The target, a ChrR-like cupin domain-containing protein from Colletotrichum: MPLAPKVWIKLVKLSPETGSYTVIVRAEKGGVLPRHRHIESAEIYVIRGDGKHPQTGHFAQGDYVSERKGAVHDPLVFEDEVEMFMMSNGPSAFIDDEGRDLFLMDVPMLQHLADSTSEATCLCEDLNIS

The starting binder, a nanobody numbered sequentially along its chain: QVQLVESGGGSVQAGGSLRLSCAASGSTSNIWFRAWFRQAPGKGREGVAVIFSGKFYADAVKGRFTISQDNAKNTLYLQMNSLKPEDTAMYYCAAQKFIYDSDDPDTVTQKTYWGQGTQVTVSS

Backbone model:
């Protein structure tokens, strides 16, 4: 499922009872993970690839990253292909330039996104980049 | 730079319909997120509908409002049916885009653009 320009997610597990979810994040070269805030903590394992996180520095295959509750991240540009396993203990928020919540990534959103793939909608022109 | 201009607001009786438009101009490439927000007097700005990878709606408007876009015209729409007095608010269009630094591929700027708003008033 597309999440952002050249960034996709695969649903592994949704837990409506707790609000937690598990996804595999896949990014192509030039992909951008938008600015966001972790409302609850998340645990990330880098399956393959490497990159540079704006706040925490270099990460590579085999690295484990633990994101604390409330962590805020500037946009992350992937210079190479990356695949990450992420378990999130609750929602994340996509935020504006001033940190205000625009949209939540949560169990209902992920379920709806998976169910809505039958709607033929072009959501982002950059999704078709080579 | 992106300029967003809303239109189509106005006064309507409860049960009526309105269609809002948001025309985007300027450097509109790399817009990944478009949305409608609203703000009633004395209240905070709240999300109404979002389009990015799919279409998402606030609970209060599900089944009554439809977000859509026409990429050829760079225009976002909000079809509002079965309007209620509680839908009275200033409606704002929003978009986010990524701006890449050609000299530093590690750097991207994420910018949020807002329109000036269009008033929707629903009378009983």
């Amino acid at each position: 499922m597309p999440l952002a320009p050249k960034v996709w997610i695969k649903l592994v597990k949704l837990s409506p009872e707790t609000g937690s979810y598990t996804v595999i994040v896949r990014a192509e070269k030039g992909g951008v993970l938008p600015r966001h805030r972790h409302i609850e903590s998340a645990e990330i394992y880098v399956i393959r690839g490497d990159g540079k996180h704006p706040q925490t520095g270099h990460f590579a295959q085999g690295d484990y990253v633990s994101e604390r509750k409330g962590a805020v991240h500037d946009p992350l540009v992937f210079e190479d292909e990356v695949e990450m396993f992420m378990m999130s203990n609750g929602p994340s928020a996509f935020i504006d330039d001033e940190g205000r919540d625009l949209f939540l990534m949560d169990v209902p959103m992920l379920q709806h996104l998976a169910d809505s793939t039958s709607e033929a909608t072009c959501l982002c022109e950059d999704l078709n980049i080579s | 730079q992106v300029q967003l201009v809303e239109s189509g607001g106005g006064s309507v009786q409860a049960g009526g319909s309105l269609r809002l438009s948001c025309a985007a101009s300027g450097s509109t490439s790399n817009i990944w997120f478009r949305a409608w927000f609203r703000q009633a007097p004395g209240k905070g700005r709240e999300g109404v509908a979002v389009i990015f990878s799919g279409k998402f709606y606030a609970d209060a408007v599900k089944g009554r409002f439809t977000i859509s876009q026409d990429n050829a015209k760079n225009t976002l729409y909000l079809q509002m049916n079965s309007l209620k007095p509680e839908d009275t608010a200033m409606y704002y269009c929003a978009a986010q885009k990524f701006i890449y630094d050609s000299d530093d591929p590690d750097t991207v700027t994420q910018k949020t653009y807002w329109g000036q708003g269009t008033q929707v008033t629903v009378s009983s």

The nanobody's CDR2 loop lay against the target's Phe103 and a helix bearing Met109, His112 and Leu113. CDR3 spread over the target's Val32, Pro34, Pro75 and Val77 and reached Asp97, while CDR1 and the framework met the target's Leu102. All structures and binding effects here were computed, so however plausible, they remain unmeasured predictions.

## Variant 1: position 56

Phe56→Glu, in CDR2, was predicted to improve binding and became the baseline. The phenylalanine had rested on the target's Phe103, Met109, His112 and Leu113. Glutamate kept Met109 and His112 and added a hydrogen bond to the histidine, which suggests that a polar partner suited this part of the helix.

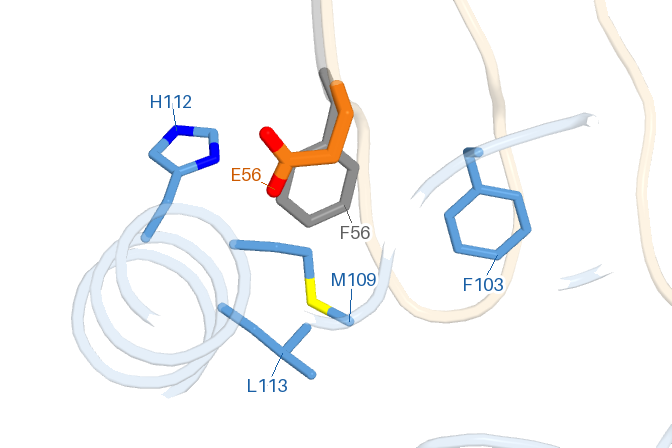
Phe56→Glu beside the target's Phe103, Met109, His112 and Leu113, with the old side chain gray, the new one orange and target residues blue. Here and below, any dashes link polar atoms that lie close in one sampled model; the text goes by what most predictions agree on, which may be fewer bonds.

## Variant 2: positions 53, 54, 100 and 105

Ser53→Thr/Gly54→Ile/Tyr100→Phe/Pro105→Phe was superior by the score, and all four edits were carried forward. In CDR2, Thr53 hydrogen-bonded to the backbone of the target's Pro2, and Ile54 covered Met109, His112 and Leu113, where glycine had hardly made contact. In CDR3, Phe100 added the target's Val77 to its Val32 contact, and Phe105 lay across Lys29, Gly30 and Val77. Broader nonpolar packing probably helped, though the credit was shared.

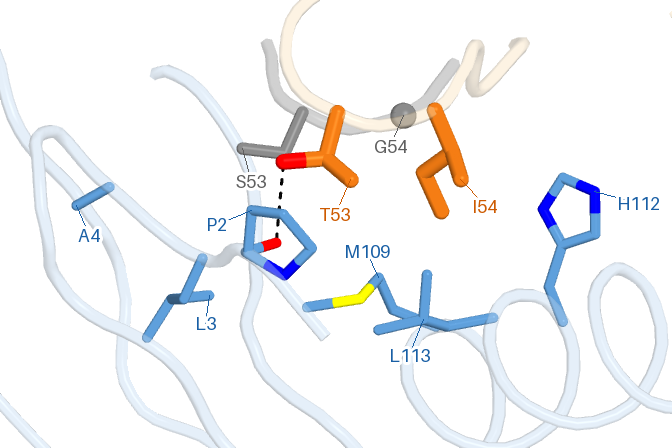
Ser53→Thr/Gly54→Ile with the target's Pro2, Leu3, Met109, His112 and Leu113.

## Variant 3: position 100

Phe100→His was predicted to impair binding. The phenyl ring had sat against the target's Val32 and Val77, but histidine only grazed them. A smaller, more polar ring was probably a poorer match for two valines.

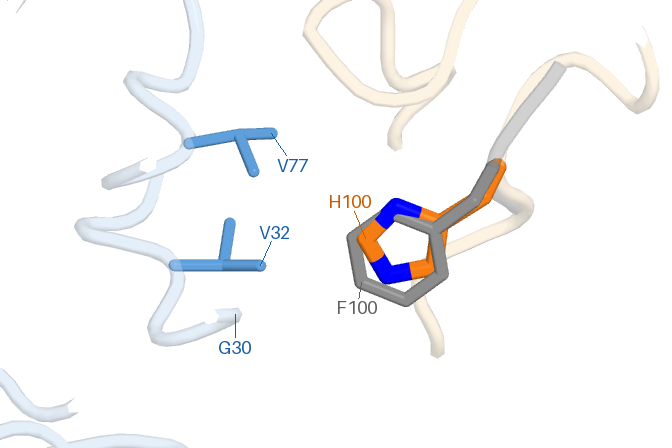
Phe100→His near the target's Gly30, Val32 and Val77.

## Variant 4: positions 52, 96, 105 and 110

Phe52→Arg/Gln96→Ile/Phe105→Tyr/Gln110→Tyr was far inferior by the score. No reliable pose emerged, so the new contacts were unknown. In the baseline, Phe52 in CDR2 had leaned on the target's Phe103, and Gln110 in CDR3 had hydrogen-bonded to Asp97 and the backbone of Arg35 and Ile95. Disturbing either could have mattered.

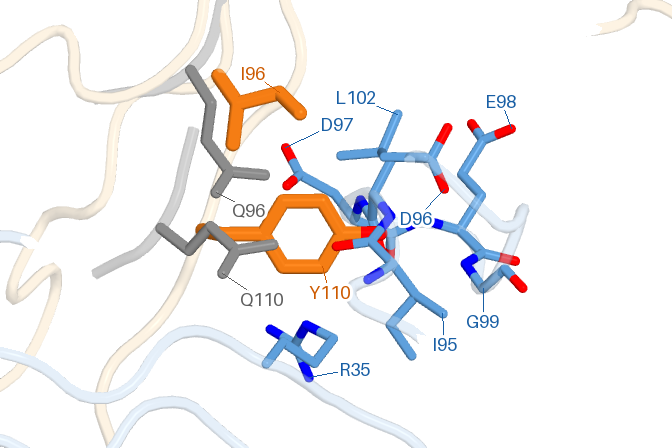
Gln96→Ile/Gln110→Tyr, laid onto the baseline's pose, near the target's Arg35, Ile95, Asp96 and Asp97.

## Variant 5: positions 53, 54, 100 and 112

Thr53→Ser/Ile54→Ser/Phe100→Tyr/Thr112→Val was predicted to diminish binding sharply. Both serines gave up packing on the target's helix, and Val112 in CDR3 lacked the hydroxyl that had bonded to the target's Asp97. Tyr100 gained a hydrogen bond to the backbone of the target's Gly30, apparently too little to compensate.

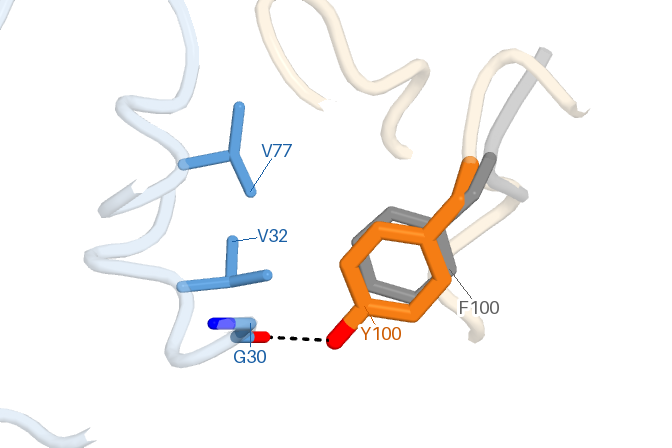
Phe100→Tyr with the target's Gly30, Val32 and Val77.

## Variant 6: positions 52 and 110

With Phe52→Ile/Gln110→Tyr, predicted binding was severely impaired. Again the complex could not be placed with confidence. Isoleucine lacks the ring that had met the target's Phe103, and tyrosine is a bulky stand-in for an amide bonded to the target's backbone, but the two effects could not be separated.

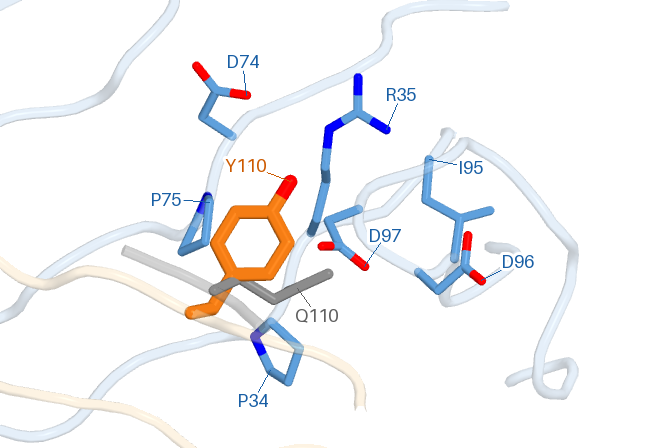
Gln110→Tyr among the target's Arg35, Pro75, Ile95 and Asp97.

## Variant 7: position 52

Phe52→Val alone was predicted to diminish binding greatly. Valine still touched the target's Phe103, but the binder's nearby Ile54 and Glu56 both lost contact with the target's Met109. The large ring may have helped seat the whole CDR2 loop against the helix.

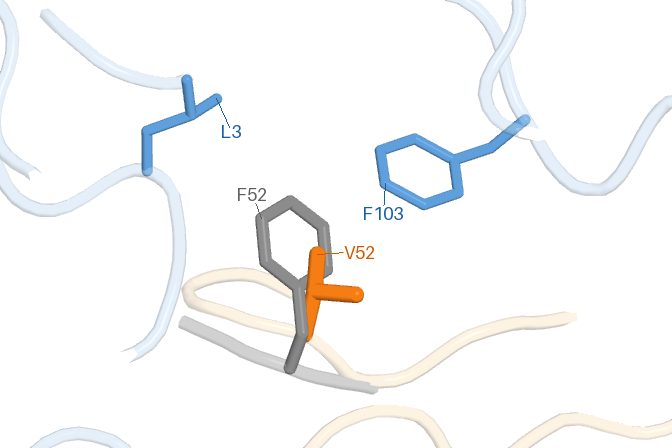
Phe52→Val beside the target's Leu3 and Phe103.

## Variant 8: positions 96 and 106

Gln96→Val/Asp106→Asn, both in CDR3, proved inferior by the score. Each edit looked reasonable locally: Val96 settled on the target's Leu102, and Asn106 hydrogen-bonded to the target's Glu79, where aspartate had made little contact. However, the binder's Phe105 came away from the target's Lys29, Gly30 and Val77, which may have outweighed those gains.

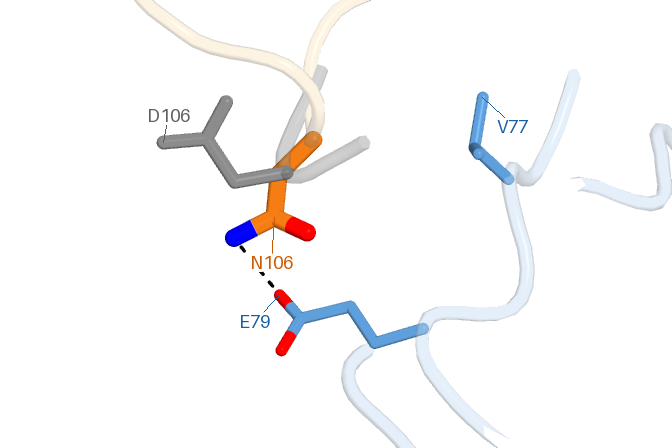
Asp106→Asn near the target's Val77 and Glu79.

## Variant 9: position 105

For Phe105→Glu, the prediction was diminished binding. The ring's packing on the target's Lys29, Gly30 and Val77 shrank to a faint touch on Val77, and no salt bridge formed with the lysine. The binder's Val108 also slipped off the target's Val32.

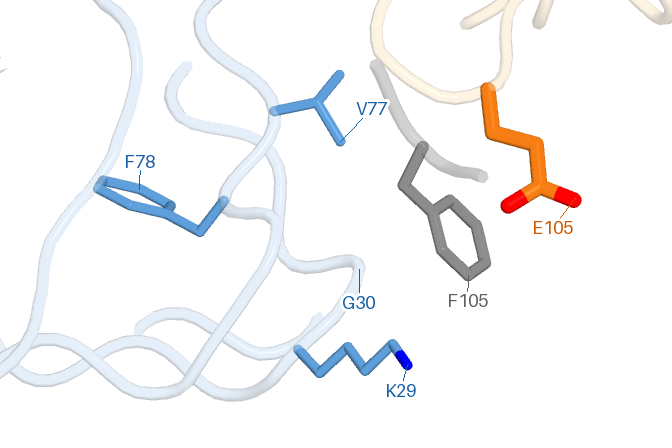
Phe105→Glu with the target's Lys29, Gly30, Val77 and Phe78.

## Variant 10: positions 33, 52, 105 and 112

Phe33→Ile/Phe52→Leu/Phe105→Val/Thr112→Asn was predicted to impair binding heavily. The modelled pose was too uncertain to read. The edits removed two rings that had touched the target's Phe103, a third on Val77 and the threonine bonded to Asp97, so no single one could be blamed.

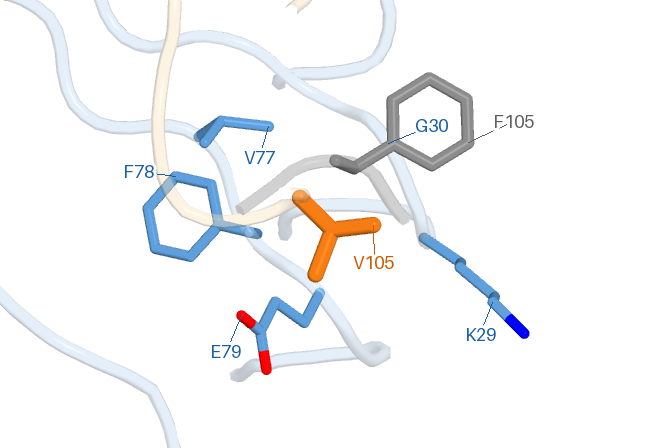
Phe105→Val near the target's Lys29, Gly30, Val77 and Glu79.

## Variant 11: position 105

Phe105→Ile was inferior to the baseline by the score. Isoleucine merely brushed the target's Val77 and Glu79, leaving Lys29 and Gly30 behind. Since both a charged and a nonpolar replacement lost this packing, the ring's reach and flat shape probably mattered beyond simple hydrophobicity.

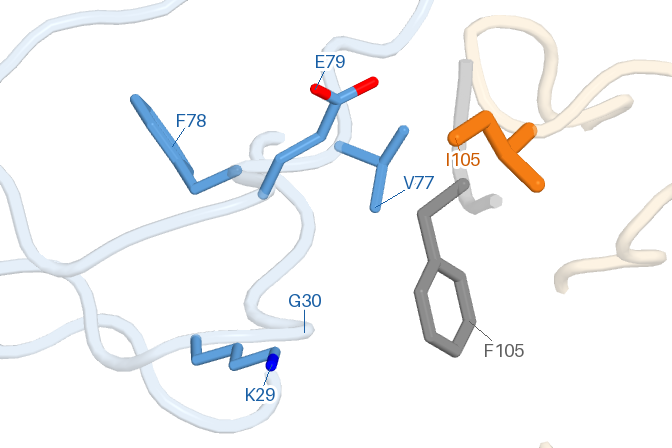
Phe105→Ile beside the target's Lys29, Gly30, Val77 and Glu79.

## Variant 12: positions 53, 105, 106 and 112

Thr53→Val/Phe105→Pro/Asp106→Asn/Thr112→His was predicted to diminish binding by a wide margin. Val53 could not make threonine's hydrogen bond to the target's Pro2, Pro105 scarcely reached Val77, and the binder's His112 made no hydrogen bond to Asp97. Asn106 again bonded to the target's Glu79, a modest gain beside those losses.

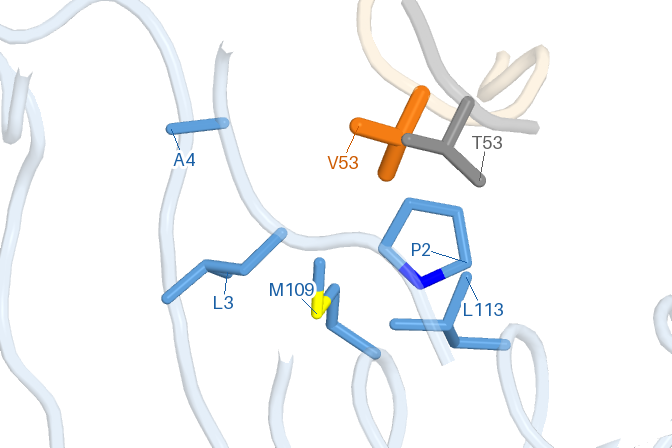
Thr53→Val with the target's Pro2, Leu3, Met109 and Leu113.

## Variant 13: position 112

On its own, Thr112→Val was far inferior by the score. Valine, nearly threonine's shape, still lay on the target's Asp96, but both the side-chain and backbone hydrogen bonds to Asp97 disappeared. Variant 5 had kept the backbone bond and also fared much worse, which pointed to the hydroxyl as the important piece.

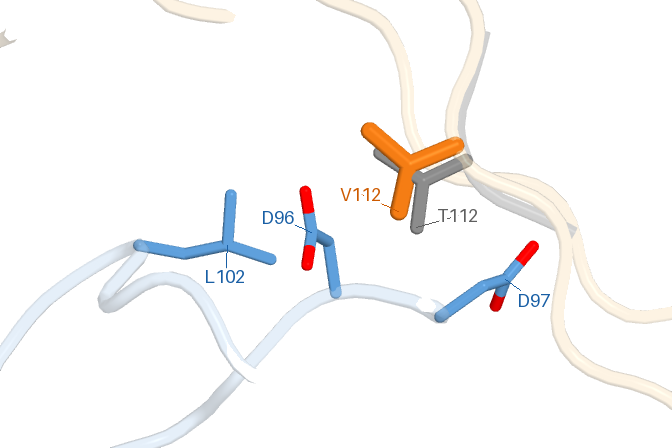
Thr112→Val next to the target's Asp96, Asp97 and Leu102.

## Variant 14: positions 33 and 55

Phe33→Ala/Lys55→Ser was predicted to boost binding and became the new baseline. In CDR1, alanine gave up the ring's contacts with the target's Leu102 and Phe103, while the binder's Trp32 and Val50 gained Leu102 and its Phe37 gained the target's Arg100. Removing the ring may have let these residues close in. Ser55 in CDR2, like the lysine, hardly touched the target's His112, and neither edit was tested alone.

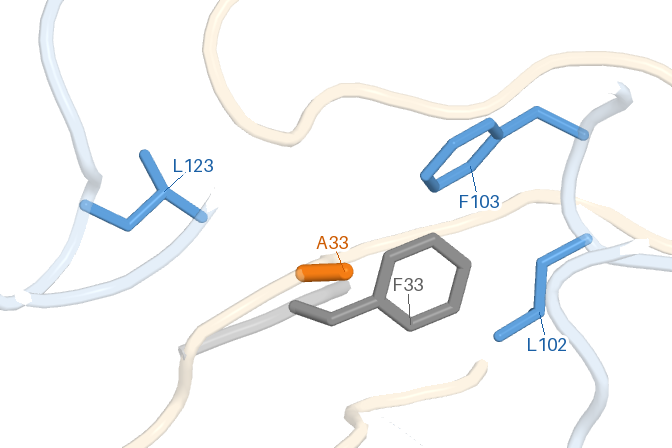
Phe33→Ala with the target's Leu102, Phe103 and Leu123.

## Variant 15: positions 53 and 110

Thr53→Ser/Gln110→Asp was predicted to impair binding substantially. Serine kept the hydrogen bond to the target's Pro2 but lost threonine's contacts with Leu3, Thr121 and Cys122. Asp110 formed a salt bridge with the target's Arg35 but gave up glutamine's bonds to the backbone of Arg35 and Ile95. The new charge pair apparently did not repay the combined losses.

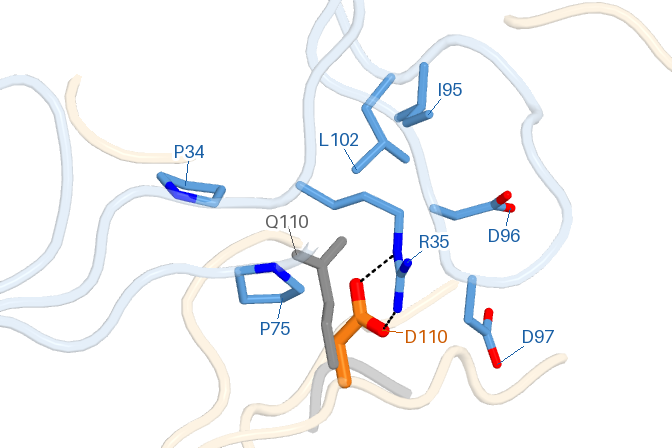
Gln110→Asp among the target's Arg35, Pro75, Ile95 and Asp97.

## Variant 16: positions 52 and 54

Swapping side chains, Phe52→Ile/Ile54→Phe came out inferior by the score. Ile52 kept the target's Phe103 but lost Met109, while Phe54 left His112 and Leu113 for Leu3, Phe103 and Met109. Glu56 also lost its bond to the target's His112. The relocated ring may have partly filled in for the old one, at the cost of helix contacts.

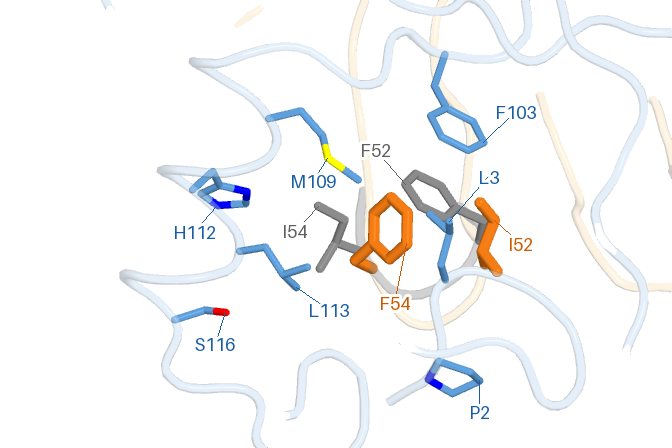
Phe52→Ile/Ile54→Phe with the target's Leu3, Phe103, Met109, His112 and Leu113.

## What the predictions favor

Variant 14 was the best design, far superior to the start by the score, with a confidently modelled interface. It carried Phe33→Ala/Ser53→Thr/Gly54→Ile/Lys55→Ser/Phe56→Glu/Tyr100→Phe/Pro105→Phe.

Its sequence: QVQLVESGGGSVQAGGSLRLSCAASGSTSNIWARAWFRQAPGKGREGVAVIFTISEYADAVKGRFTISQDNAKNTLYLQMNSLKPEDTAMYYCAAQKFIFDSDDFDTVTQKTYWGQGTQVTVSS

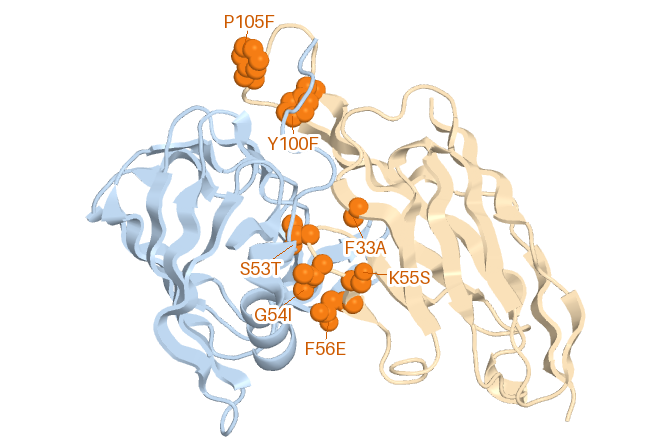
The final complex, with the target pale blue, the binder pale orange and side chains that differ from the start as orange spheres.

Single edits gave the firmest evidence. The predictions favored an aromatic ring at binder position 52 against the target's Phe103, glutamate at 56 beside the target's His112, and threonine at 112 bonded to Asp97. They also favored phenylalanine at 100, over the target's Val32 and Val77, and at 105, although in the final model that ring rested on the target's Ile129 instead.

Combined edits gave weaker support to threonine at binder position 53, isoleucine at 54, small residues at 33 and 55, and glutamine at 110 to bond with the target's backbone. The changes to avoid were shrinking the rings at 52, 100 or 105, removing the hydroxyl at 112, and trading established packing or backbone bonds for one appealing polar contact.